Side-chain edits in a nanobody against a Coriobacteriales serine/threonine protein kinase

The target is a serine/threonine protein kinase from Coriobacteriales, possibly just one domain of it, and the binder is a nanobody (VHH) of 126 residues.

Target sequence: MPSTSIVKLSVPAEARFARAVRMTASNLAVCCDMSVDDVEDVRMAAEEGFVYACATRPATCDIVFGLAPDGMTADFSLGDEDPDEATDPSGEPQPIDLVEVLLGAVCDDFSISEDGRTLHLSKRMDVKNA

Starting nanobody: QVQLVESGGGLVQAGGSLRLSCAASGRTFSIDNVGWFRQAPGKEREIVGAIYLSTGRAYYADSVRGRVTISRDYAQNTVYLQMNSLKPEDTAVYYCAAGDFSILAFYYFPPEIEYWGQGTQVTVSS

Here is the predicted structure of the unmutated complex.
């Protein structure tokens, strides 16, 4: 069975609340018996995902964590703004490229839903029964 | 309060190297990340790279990737930006910035970053 436990968090979409988000995510990763390195990856992913969500400018960020024996997911509600549109034609890297680098380094998968309203992050844990 | 002071700027020939320092003082335990920014005349301020102080992981803008390294010295509360293979287009005022939130916040919310240094000039001659 995929995720068997759901934890919901709703915070104002302001970067100063990132600490509450990362602390919640890391504590939930501990509840999933993740390794120290995986807990740190979840913490970083949740914080960066939340800041991206804030950049899309929703009024609140509703976050749904899925806790399963084989890993953890997080879904962030997004606003209507594209924070990366038409920024700099000079060849400077766009922030979206950094999002892919940062999230790809700490998540197994991330995606934005087809309707643009949800950022999905996932982190698998090692289920080798070690 | 945290104070940040950049140093190490100057004039260097193209192809040369330069190391910038960002010395932090005050309540330094309250910052999680340090970012390096630069602003060339007439251009918007742009990120050069950033480092998580807790892990030492650093991230770099594509325009400088492979030519810069960000590192930290816990004992001196200092972050460094080592720049190699410098080009005239690297000419800018370089700033360090620090805060209690994610590296993406340096990109999306620079005005909300709590602490900024005064800047140090880097000039690369051809």
């Amino acid at each position: 069975m995929p995720s068997t436990s759901i934890v919901k968090l709703s915070v104002p979409a302001e970067a100063r609340f990132a600490r509450a988000v990362r602390m919640t995510a890391s504590n939930l990763a501990v509840c999933c018996d993740m390794s120290v390195d995986d807990v740190e990856d979840v913490r970083m992913a949740a914080e960066e995902g939340f800041v991206y969500a804030c950049a899309t400018r929703p009024a609140t960020c509703d976050i749904v964590f899925g806790l399963a024996p084989d890993g953890m997911t997080a879904d962030f509600s997004l606003g209507d703004e594209d924070p990366d549109e038409a920024t700099d034609p000079s060849g400077e890297p766009q922030p979206i490229d950094l999002v892919e680098v940062l999230l790809g380094a700490v998540c197994d998968d991330f995606s934005i839903s087809e309707d643009g309203r949800t950022l999905h992050l996932s982190k698998r844990m090692d289920v080798k029964n070690a | 309060q945290v104070q940040l002071v950049e140093s190490g700027g100057g004039l260097v020939q193209a192809g040369g190297s330069l190391r910038l320092s960002c010395a932090a003082s005050g309540r330094t335990f309250s910052i999680d990340n340090v970012g390096w920014f630069r602003q060339a005349p007439g251009k918007e301020r742009e990120i050069v790279g950033a480092i998580y102080l807790s892990t030492g992981r650093a991230y770099y803008a594509d325009s400088v990737r492979g030519r810069v390294t960000i590192s930290r010295d816990y004992a001196q509360n200092t972050v460094y930006l080592q720049m190699n293979s410098l080009k005239p287009e690297d000419t800018a005022v370089y700033y360090c910035a620090a805060g209690d939130f994610s590296i993406l916040a340096f990109y999306y919310f620079p005005p909300e970053i709590e602490y900024w240094g005064q800047g140090t000039q880097v000039t690369v001659s051809s």

The site is mostly helical. It includes a basic patch (R16, R19, R22), an acidic pair (E47, E48) and largely nonpolar surface (M44, V51, Y52, C54, A55, L98, V101, L102), bordered by loop residues P83, D84 and P95. Residues are numbered sequentially along each chain, without an antibody numbering scheme.

All structures here are modelled, so every effect on binding is a prediction and not a measurement. Each design is made from, and compared with, the best one so far, called the baseline.

1. The edit Y59F removes the hydroxyl from a CDR2 tyrosine that rests on the target's V101 and L102. The prediction is essentially unchanged, and the baseline stands. Phenylalanine keeps those contacts and also reaches target L98, which suggests that the ring does the work on this nonpolar patch.

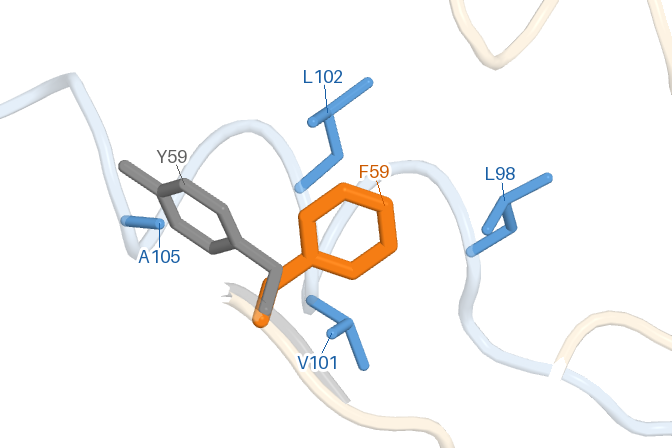
Y59F beside target L98, V101, L102 and A105, with the old side chain in gray, the new one in orange and target residues in blue. Dashes in these pictures mark polar contacts in a single prediction; the description keeps to bonds found in a majority of the models.

2. In CDR1, D32 forms a salt bridge with target R22, and D32W replaces it with a large aromatic. The design comes out about level in the prediction and is not kept. Tryptophan only grazes R22, and binder Y108 stops packing against target D84. The salt bridge therefore appears dispensable.

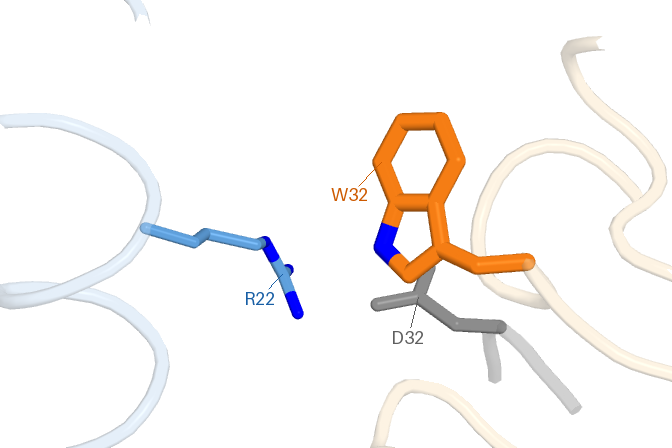
D32W beside target R22.

3. T55S takes a methyl group from a CDR2 threonine that lies against target E40. There is no appreciable predicted change, so threonine stays. Serine merely brushes target E40 and M44, and binder Y108 again loses its packing on D84. Neither lost contact seems to contribute much.

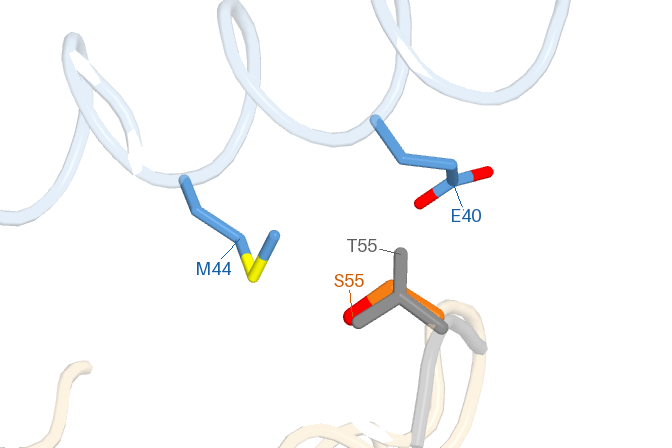
T55S beside target E40 and M44.

4. Y108 in CDR3 sits against target Y52, A55, P83, D84 and P95, and hydrogen-bonds to D84. The edit Y108Q brings a large predicted loss and is discarded. The model cannot place this binder reliably, so its new contacts are unknown. Glutamine can still form hydrogen bonds, but probably cannot fill the space between helix and loop as a broad ring does.

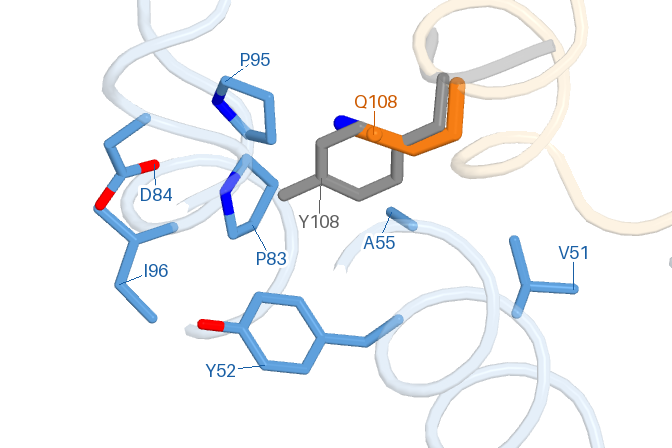
Y108Q with target Y52, A55, P83, D84 and P95.

5. Y59K puts a flexible, positively charged chain where the CDR2 ring covers target V101 and L102. This design comes out behind in the prediction and is set aside. Lysine retains only L102, and the packing of binder Y108 on D84 lapses. Since that lapse also occurs in neutral designs, poorer coverage of the nonpolar patch is the likelier cause.

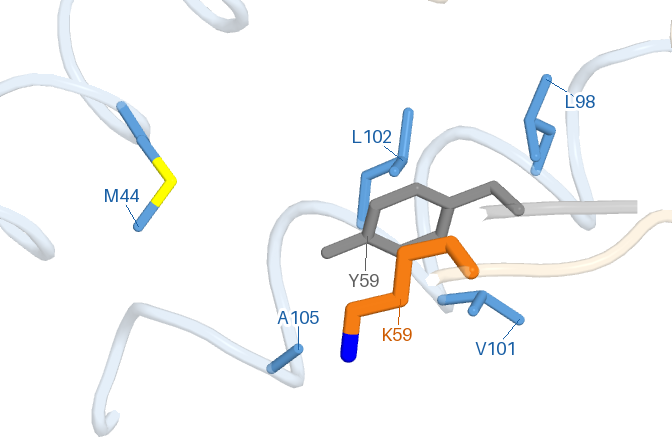
Y59K with target L98, V101 and L102.

6. D100, in CDR3, pairs with target R19 through a salt bridge. With D100Y the prediction hardly moves, and aspartate is retained. The tyrosine lies against R19, as aromatic rings often do with arginine, so packing may compensate for the lost charge pair.

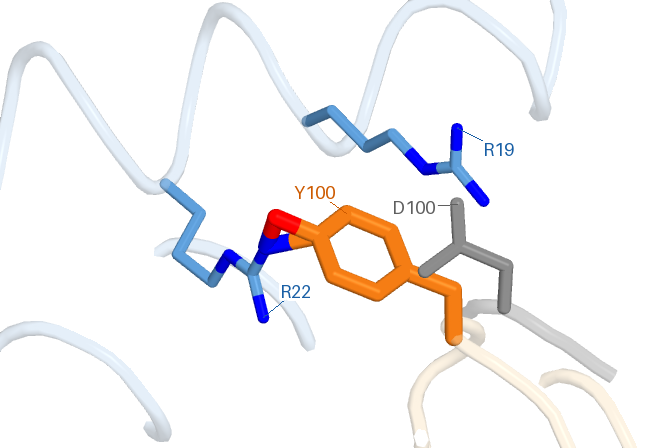
D100Y beside target R19 and R22.

7. S102W greatly enlarges a CDR3 serine that nestles against target E47, E48 and V51, with a hydrogen bond to E48 and a backbone hydrogen bond to E47. The result is a predicted loss, leaving the baseline as it is. No dependable binding geometry emerges. The serine lies so close to the helix that an indole ring probably has no room.

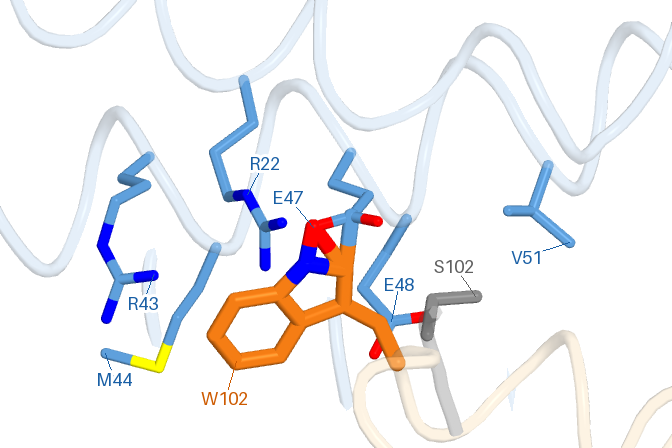
S102W with target M44, E47, E48 and V51.

8. Y59R substitutes arginine for the CDR2 tyrosine on target V101 and L102. It falls behind the baseline in the prediction and is dropped. Its placement is too uncertain to read contacts from. Taken with phenylalanine and lysine, the result suggests that this patch prefers an uncharged ring to a long cationic chain.

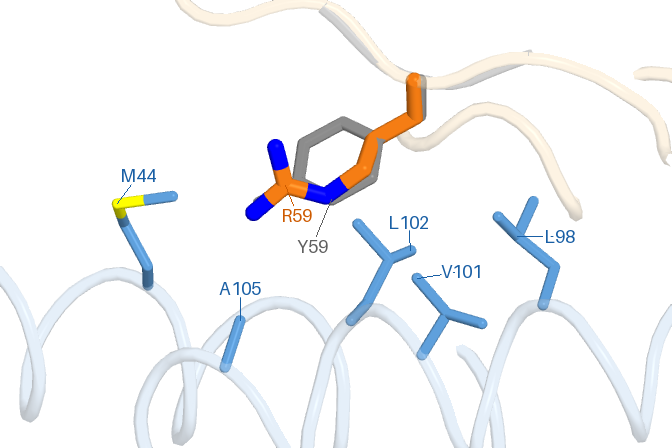
Y59R, laid onto the baseline pose, with target L98, V101 and L102.

9. The binder's own Y52, in CDR2, packs against target M44 and hydrogen-bonds to E48. Changing it by Y52R gives a predicted gain, and this design becomes the baseline. Arginine still lies along M44 but now forms a salt bridge with E48. That charge pairing plausibly explains the gain, which comes even though binder T55 leaves target E40 and Y108 loses its packing on D84.

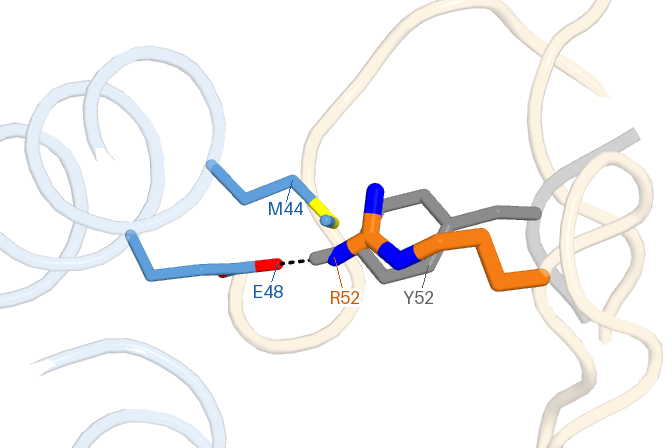
Binder edit Y52R with target M44 and E48.

10. F109 in CDR3 covers target A15, V51, C54 and A55, and F109D exchanges its ring for a short acidic side chain. The design comes out far behind in the prediction and is not carried forward. The model finds no trustworthy arrangement for the complex. Aspartate would probably leave this nonpolar surface uncovered while pressing an unpaired charge against it.

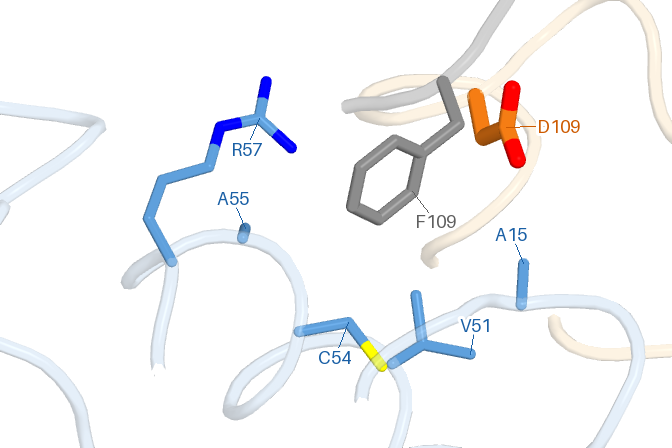
F109D with target A15, V51, C54 and A55.

11. I103Y alters a CDR3 residue that touches target L102 and makes a backbone hydrogen bond to E48. A predicted loss follows, so isoleucine remains. Tyrosine preserves both interactions and adds target L98, so the contacts do not explain the result. Touching more of the target is no guarantee of a better prediction.

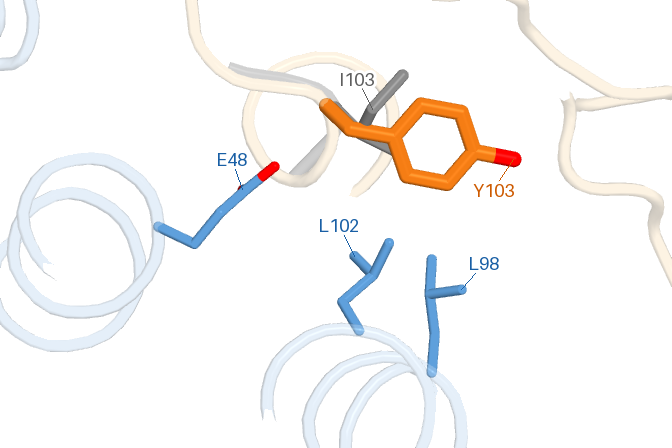
I103Y with target E48, L98 and L102.

12. Y107, also in CDR3, lies against target P95 and L98, and Y107F removes its hydroxyl. This design comes out ahead in the prediction and becomes the baseline, now carrying Y52R and Y107F. Phenylalanine keeps L98, while P95 parts from binder residues 107 and 108 and meets framework D62 instead. A fully nonpolar ring may suit the leucine better, though these shifts offer no clear explanation.

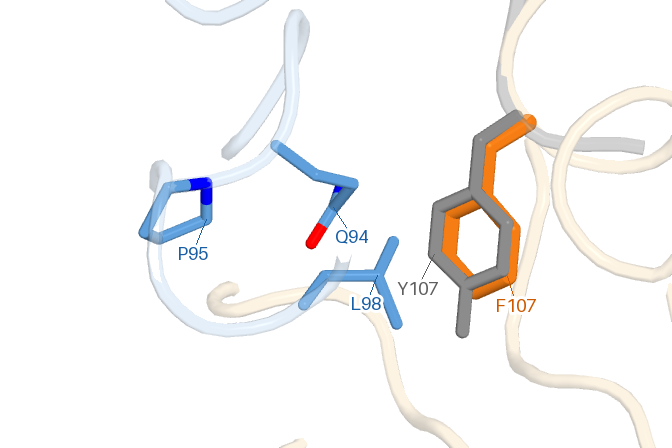
Y107F with target Q94, P95 and L98.

13. In this baseline, binder S102 packs against target E47 and E48 and hydrogen-bonds to E48. S102K, which introduces a long basic side chain, produces a large predicted loss and is rejected. The binder can no longer be positioned with confidence. Although lysine complements the glutamates in charge, it probably lacks room, as tryptophan seems to.

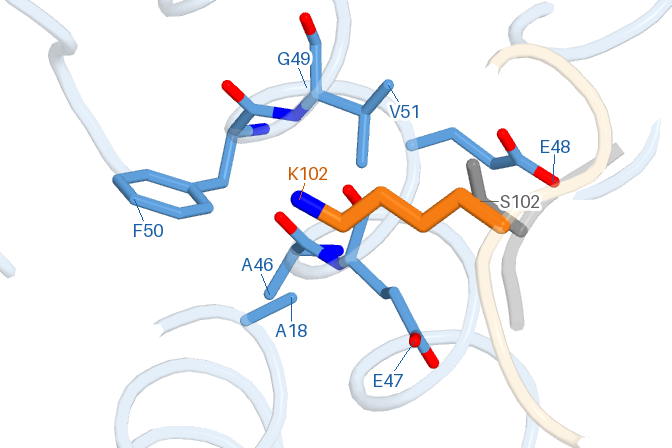
S102K, laid onto the baseline pose, with target A18, E47, E48 and V51.

14. S102G removes the same serine side chain, whose hydroxyl sits by target E47 and E48. The outcome is a predicted gain, and the edit joins the baseline. Glycine makes only slight contact with the glutamates, but other binder residues engage: R52 adds a salt bridge to target E47, T55 meets M44, and F101 meets R16. Losing the side chain may let the loops settle more favorably against the helices.

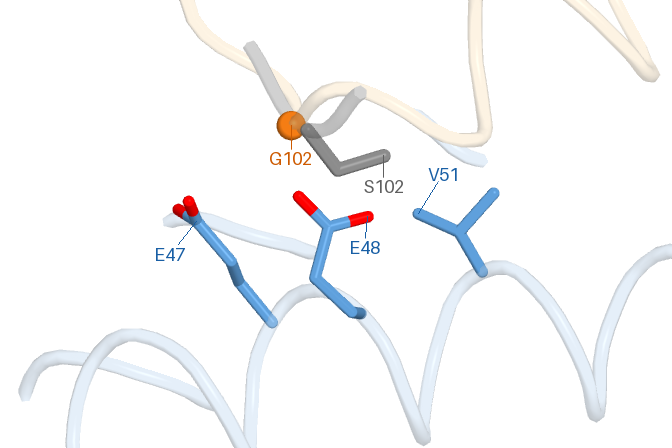
S102G with target E47, E48 and V51.

15. G102L places a branched, nonpolar side chain where the CDR3 glycine skims target E47 and E48. The prediction puts this design far behind, and glycine is kept. Leucine packs against E47, E48 and V51, but the binder loses the R52 salt bridge to E47, the T55 contact with M44 and the D100 backbone hydrogen bond to R22. Bulk here appears to displace the surrounding interface, consistent with the tryptophan and lysine results.

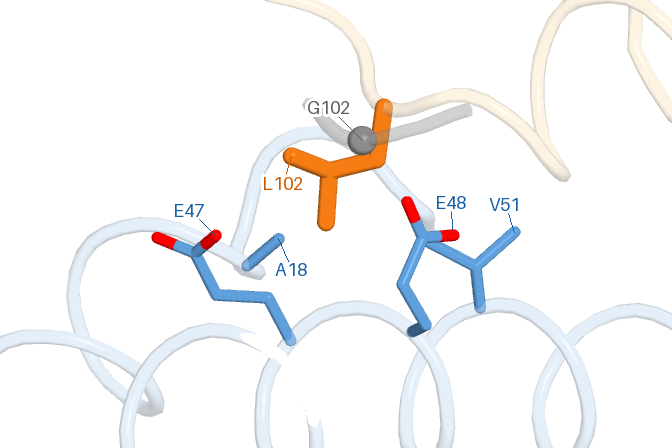
G102L with target A18, E47, E48 and V51.

The best design overall is design 14, which combines Y52R, Y107F and S102G. It comes out far ahead of the starting nanobody in the prediction, and its interface is modelled with confidence.

Final nanobody: QVQLVESGGGLVQAGGSLRLSCAASGRTFSIDNVGWFRQAPGKEREIVGAIRLSTGRAYYADSVRGRVTISRDYAQNTVYLQMNSLKPEDTAVYYCAAGDFGILAFFYFPPEIEYWGQGTQVTVSS

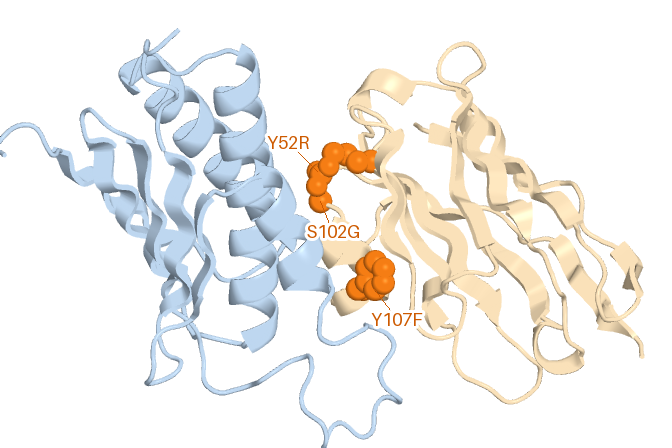
The final complex, with the target in pale blue, the binder in pale orange and side chains that differ from the start as orange spheres.

On this target, the predictions favor a binder whose CDR3 covers the nonpolar surface and passes close to the acidic pair. Binder Y108 supplies an aromatic ring against target Y52, A55 and P83, with a hydrogen bond to D84, and F109 supplies one over V51, C54 and A55. Phenylalanine is preferred to tyrosine at binder position 107, and isoleucine to tyrosine at 103. The backbones of I103 and L104 hydrogen-bond to target E48, and L104 packs extensively, although it is never edited.

In CDR2, the predictions favor arginine at 52, paired with target E47 and E48, and either tyrosine or phenylalanine at 59, over L98, V101 and L102. Binder positions 32, 55 and 100 tolerate the edits tried. Position 102 does best as glycine. The changes to avoid, on these predictions, are bulk at 102 whatever its charge, a positive charge at 59, and a polar or charged replacement for the ring at 108 or 109.